Mutating a minibinder against ketosteroid isomerase

The binder covered a patch of bacterial ketosteroid isomerase made of strands, loops and helices, where nonpolar and aromatic side chains lay among charged ones. The binder itself was a miniprotein of 83 residues and four helices.

Target sequence: MPLAQDISKERDLLKLVYAAFNRRDIDAILPRMKSDVHWPNGMEGGWVHGHEGVRAYWTRRWGLIDPQVEPVSIEAADNGRVTVNVHQVVRDLAGTVLMDRTVQHVYSFSDGLILGMEIRE

Starting binder: RNPSSRFERRFRIYLRLIRRIRRSLGRAERRLFLRLLFRASDSDSAESAFEALREILRRNNVSFSRDEYRILRRVARRLDRLP

Every structure and outcome here was computed, and none was measured in an assay. Each trial mutated the baseline, meaning the best binder so far, and was compared with it.

1. Arg78 to Thr with Leu82 to Asn was predicted to be unfavorable for binding. Arg78, in helix 4, had only grazed the target's Asn41 to Gly45, while Leu82, in the tail, had packed against target Gly42, Arg61 and Ile65. Making that leucine polar may have been costly, but the variant could not be placed reliably, and both mutations were discarded.

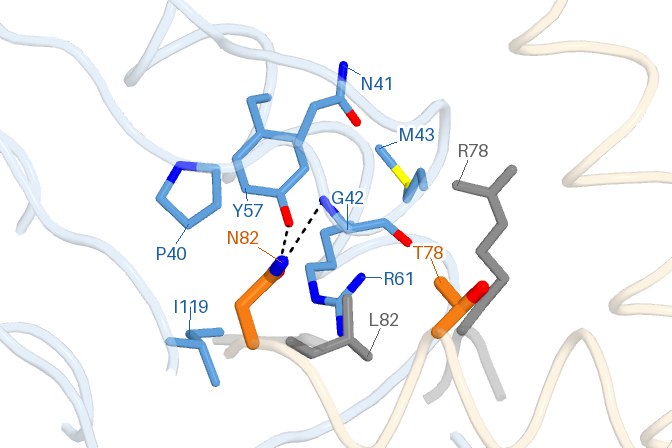
Leu82 to Asn and Arg78 to Thr near target Gly42, Met43 and Arg61, with old side chains gray, new ones orange and target residues blue. Throughout, dashed lines are the polar contacts of just the one model drawn; only those that persist from model to model count as bonds in the text.

2. Under Asn2 to Ser and Asp80 to Leu, predicted binding was essentially unaffected. Position 2 lost a faint contact with target Glu44. In helix 4, Leu80 still lay against target Arg101 but could not form the aspartate's salt bridge. That bridge seemed dispensable here, although new packing by binder Asp42 and Arg78 may have compensated. The baseline stayed.

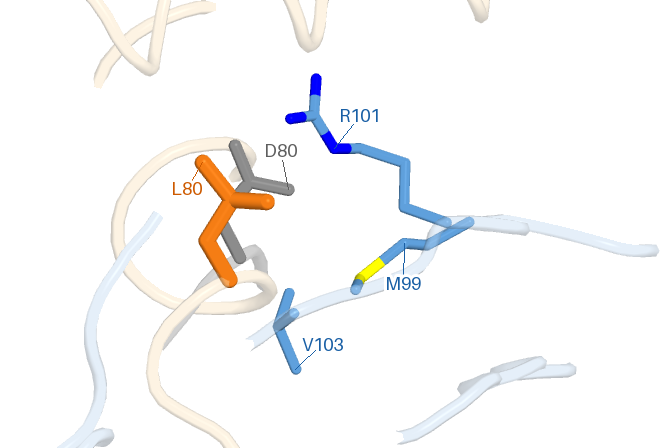
Asp80 to Leu beside target Met99, Arg101 and Val103.

3. The variant with Pro3 to Tyr and Arg78 to Asn brought no predicted gain or loss. Pro3, in helix 1, had rested on target Glu44, near the stretch that Arg78 skimmed. The variant's position on the target was uncertain, so the tie said little about either residue, and neither mutation was kept.

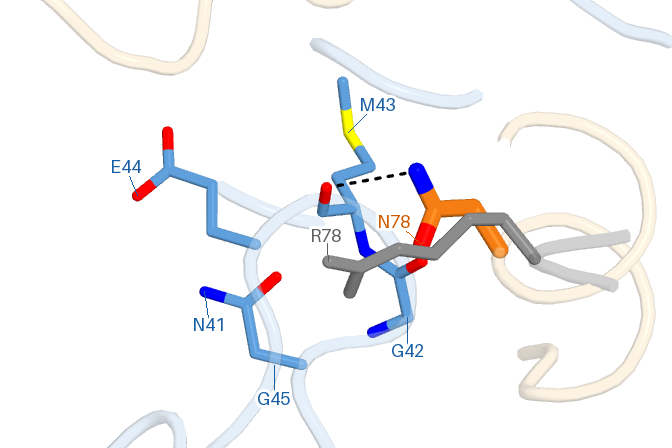
Arg78 to Asn alongside target Asn41 to Gly45.

4. In silico, affinity declined with Phe11 to Ala and Arg30 to Asn. Phe11, in helix 1, had packed against the target's nonpolar Leu64, Ile65 and Leu98, whereas Arg30, in helix 2, only brushed target Thr96 and Val97. Losing the ring was the likelier cause, though the mutations were not separated and no dependable complex emerged. Both were dropped.

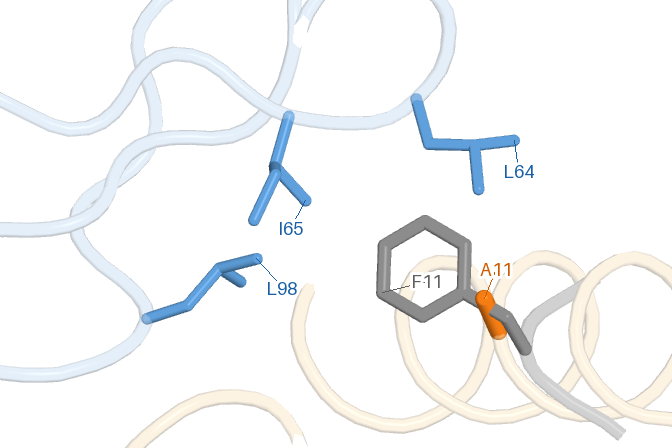
Phe11 to Ala among target Leu64, Ile65 and Leu98.

5. Arg12 to Tyr had no clear effect on predicted binding. The helix 1 arginine had made no lasting contact, and the tyrosine just reached target Leu64, apparently burying too little surface to matter. Arg12 stayed.

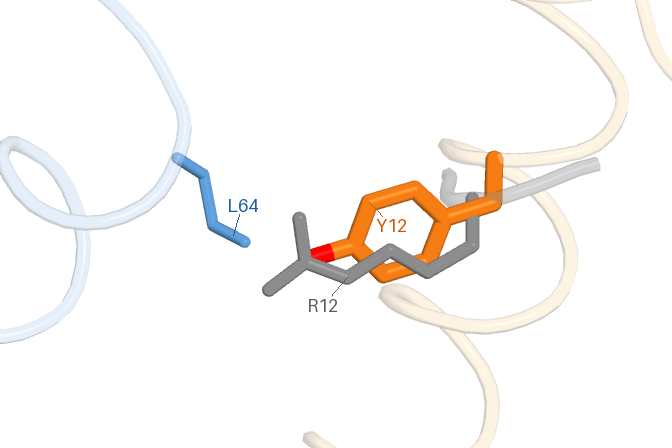
Arg12 to Tyr near target Leu64.

6. Under Glu8 to Trp, Leu34 to Trp and Arg78 to Ser, modelled binding was worse. Glu8, in helix 1, had formed a salt bridge with target Arg60 and leaned on target Leu64. Leu34, in helix 2, had lightly touched target Val97 and Leu98. Lost charge pairing or crowding by the tryptophans could have been responsible, but there was no trustworthy structure to check. None was retained.

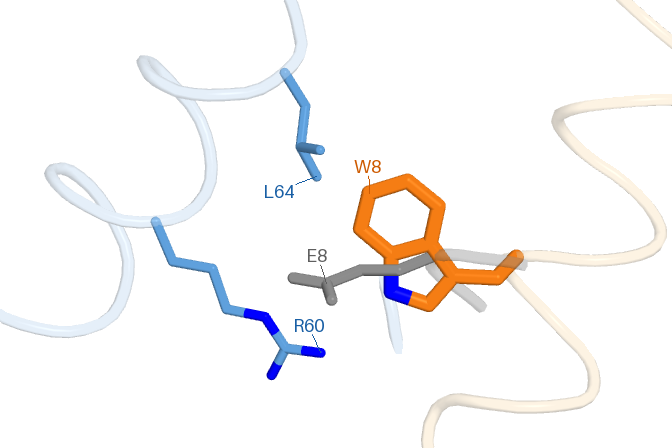
Glu8 to Trp beside target Arg60 and Leu64.

7. The variant with Ser4 to Ala and Leu34 to Phe was expected to bind about as well as the baseline. In helix 1, Ala4 replaced the serine's hydrogen bond to target Arg60 with packing, and made a backbone hydrogen bond to target Glu44. Phe34 found no consistent partner. These small exchanges may have balanced, and the baseline stood.

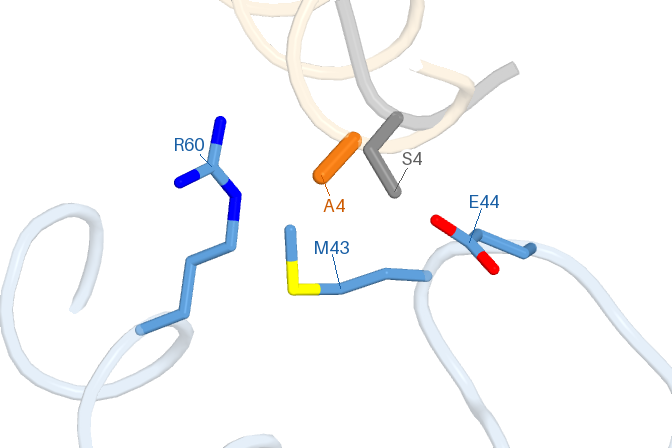
Ser4 to Ala near target Met43, Glu44 and Arg60.

8. With Pro83 to Phe, computed affinity improved greatly. The binder's terminal proline had sat in a pocket lined by target Phe21, Trp39, His105, Met117 and Ile119. Phenylalanine gave up Ile119 but reached target Tyr18 and Val69, and its backbone hydrogen-bonded to target Trp39 and Tyr57 instead of Tyr57 and Arg61. The larger ring probably filled this aromatic cavity more completely. Nearby, binder Asp80 gained packing on target Val103, and binder Arg81 a hydrogen bond to the backbone of target Ile119. This became the baseline.

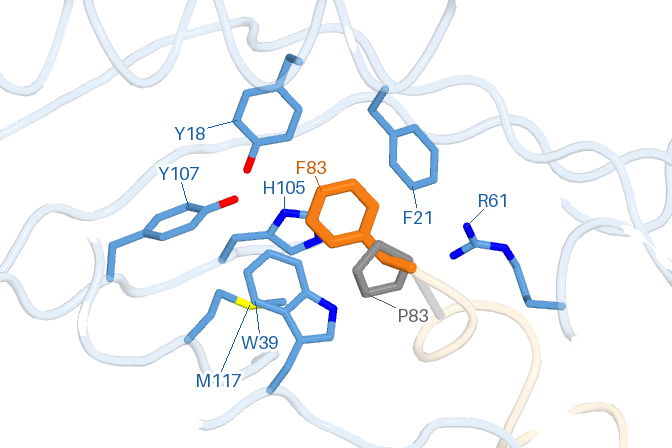
Pro83 to Phe among target Tyr18, Phe21, Trp39, His105 and Met117.

9. Arg81 to Val with Phe83 to Asn was predicted to be strongly unfavorable. Val81, in helix 4, packed on target Gly42 and Ile119 but lost the arginine's hydrogen bonds to Tyr57 and Ile119. Asn83 packed only against target Trp39. A small polar amide presumably suited the pocket poorly, though the change at 81 may have shared the blame. Both were rejected.

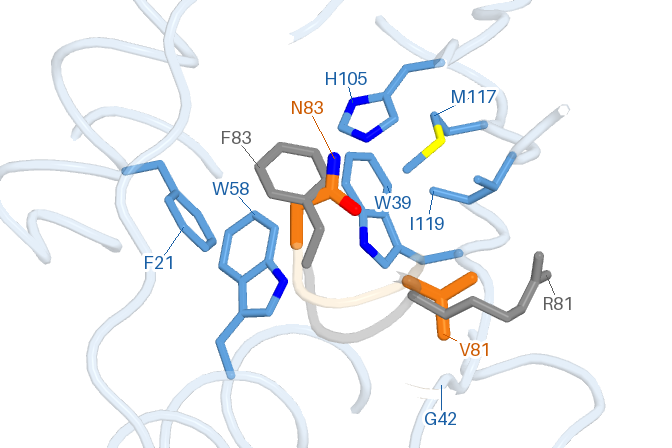
Phe83 to Asn and Arg81 to Val near target Phe21, Trp39 and Ile119.

10. Under Asp42 to Gly and Leu79 to Glu, predicted binding was far worse. Asp42, in a binder loop, had lain near the like-charged target Glu121, so removing it should have eased repulsion, if anything. Leu79, in helix 4, had packed on target Leu98 and Met99, an unwelcoming place for a charge. That made Glu79 the main suspect, although no reliable arrangement was found. The baseline held.

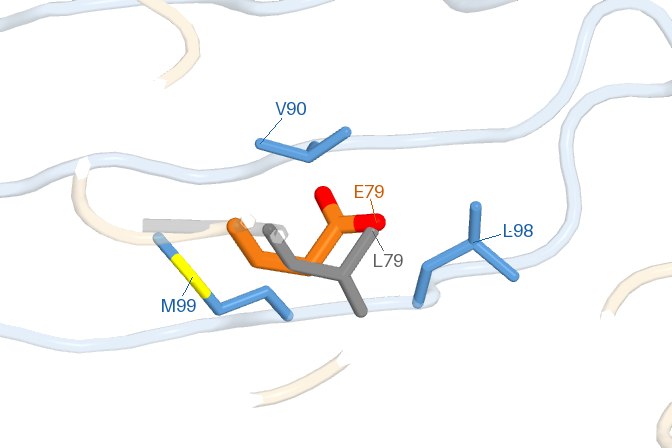
Leu79 to Glu facing target Val90, Leu98 and Met99.

11. The variant with Phe11 to Tyr and Tyr14 to Phe was predicted to bind better. Tyr11 preserved the ring's packing on target Leu64, Ile65 and Leu98 and added a hydrogen bond to the Leu64 backbone. One turn along helix 1, Phe14 settled against target Leu98, which the tyrosine had scarcely reached. Gaining a hydroxyl near a backbone partner and shedding one near a leucine could each have helped. Both entered the baseline.

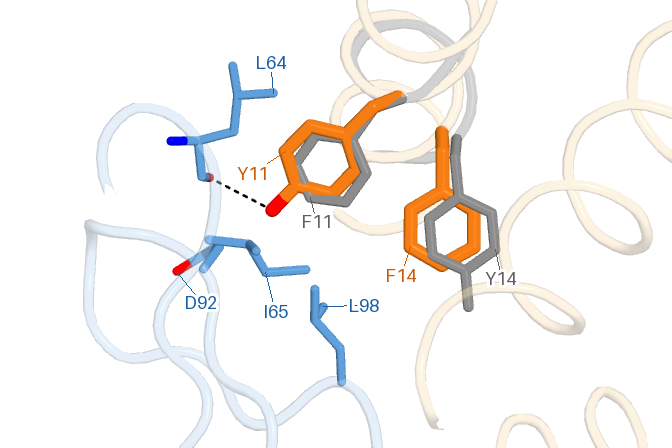
Phe11 to Tyr and Tyr14 to Phe near target Leu64, Ile65 and Leu98.

12. In silico, Arg12 to Tyr left affinity on par with the updated baseline. This time the ring packed against target Leu64, which the arginine had merely grazed. An added contact evidently did not guarantee a gain, and Arg12 remained.

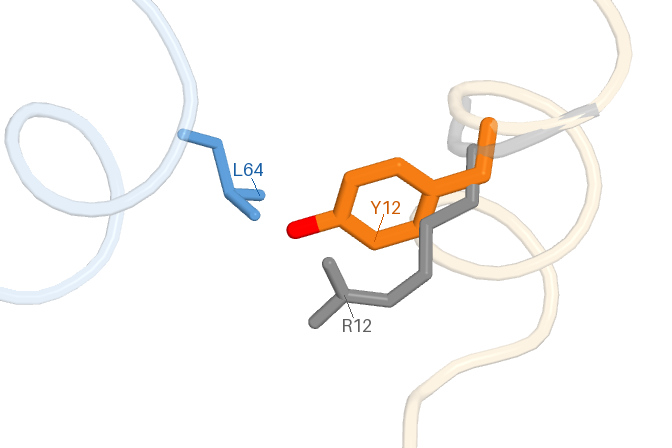
Arg12 to Tyr next to target Leu64.

13. Glu8 to Ala, Leu15 to Lys and Asp80 to Ala were together computed to be unfavorable. Ala8 lost the salt bridge to target Arg60 and the packing on Leu64. Lys15, in helix 1, still met target Asp92 but left Leu98. Ala80 packed on target Met99, giving up the Arg101 bridge and the Val103 contact. The losses may have added up, but none could be singled out, and all three mutations were dropped.

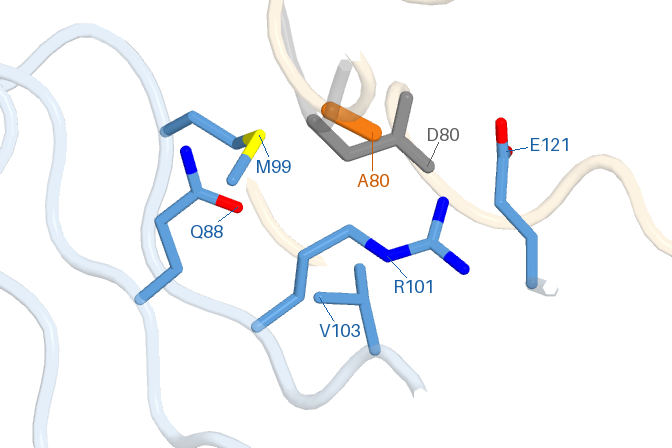
Asp80 to Ala near target Met99, Arg101, Val103 and Glu121.

14. Under Arg22 to Lys and Ser43 to Gly, modelled binding was better. Lys22, in helix 1, hydrogen-bonded to and packed on target Thr96 just as arginine had, and binder loop position 43 had no stable contact either way. Binder Leu15 even lost its packing on target Leu98. The contacts did not explain the gain, but both mutations were carried forward.

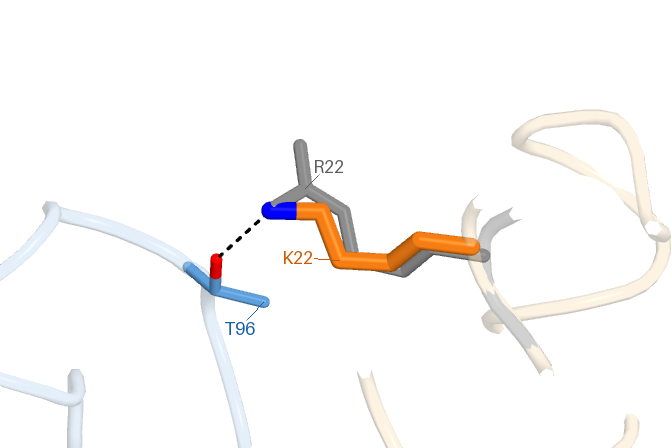
Arg22 to Lys beside target Thr96.

15. The variant with Ile18 to Val, Phe38 to Leu and Asp42 to Gln was expected to bind worse. Position 18, in helix 1, stayed in faint contact with target Thr96 and Leu98. In helix 2, Phe38 had lain against target Arg101, whereas Leu38 met target Met99 and Gln42 took up the Arg101 contact. Aromatic rings pair well with arginine, so the lost ring may have mattered, as may binder Lys22's lost packing on target Thr96. The baseline was unchanged.

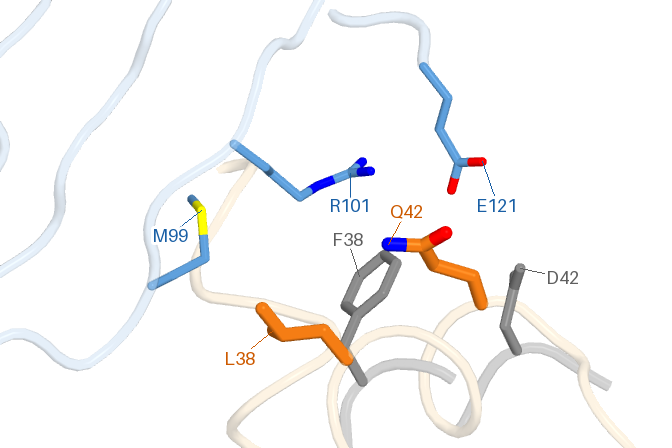
Phe38 to Leu and Asp42 to Gln near target Met99, Arg101 and Glu121.

16. With Asp42 to Gln, Asp44 to Arg and Leu57 to Ala, computed affinity improved. Gln42 lightly touched target Arg101 and Glu121, while binder positions 44, in the same loop, and 57, in helix 3, made no persistent contact. Binder Tyr11 moved from target Leu64 and Ile65 to Met43, hydrogen-bonding to its backbone, and binder Phe7 gained packing on target Glu44. Less negative charge near Glu121 may have helped, or the effect may have been indirect. All three joined the baseline.

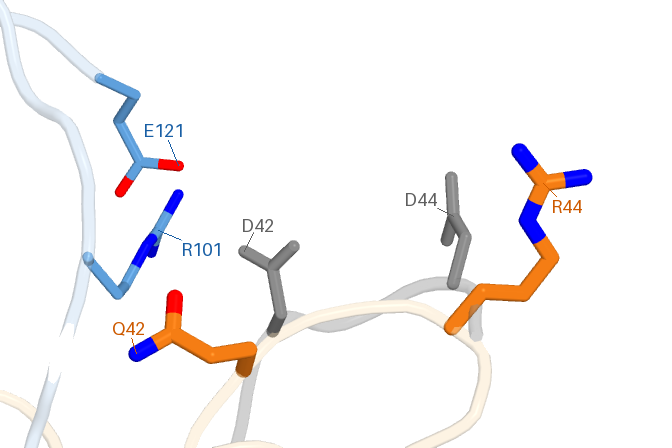
Asp42 to Gln and Asp44 to Arg, shown with target Arg101 and Glu121.

17. Ser4 to Ala with Ile18 to Val had no appreciable predicted effect. Ala4 lost a marginal contact with target Arg60, and Val18 packed on target Leu98 as isoleucine had, suggesting that the extra carbon added little. Neither was adopted.

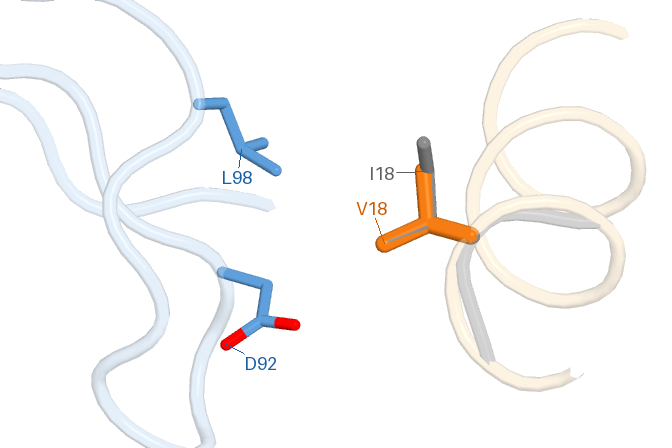
Ile18 to Val near target Asp92 and Leu98.

The best design came from trial 16, with a confidently modelled interface and far better predicted binding than the start. It carried Phe11 to Tyr, Tyr14 to Phe, Arg22 to Lys, Asp42 to Gln, Ser43 to Gly, Asp44 to Arg, Leu57 to Ala and Pro83 to Phe.

Final binder: RNPSSRFERRYRIFLRLIRRIKRSLGRAERRLFLRLLFRASQGRSAESAFEALREIARRNNVSFSRDEYRILRRVARRLDRLF

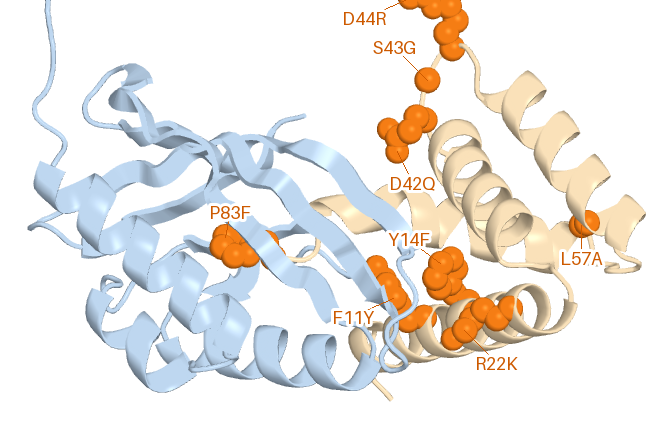
The final complex, with the target pale blue, the binder pale orange and side chains that differ from the start as orange spheres.

Above all, the predictions favored phenylalanine at binder position 83, in the target pocket of Tyr18, Phe21, Trp39 and His105. It was the only gain traced to a single mutation. Less directly, they favored nonpolar Leu79 against target Leu98 and Met99, Leu82 against target Ile65, and Arg81 bonding to the backbone of target Ile119. Along the other helices, the preferred designs had tyrosine at 11, phenylalanine at 14 and 38, glutamate at 8 near target Arg60, and lysine at 22 by target Asp92 and Thr96.

Variants with polar or charged residues at 79, 82 or 83, or without the rings at 11 or 38, were predicted to bind worse, though always with other mutations present. The substitutions tried at peripheral positions 4 and 12 offered no predicted benefit.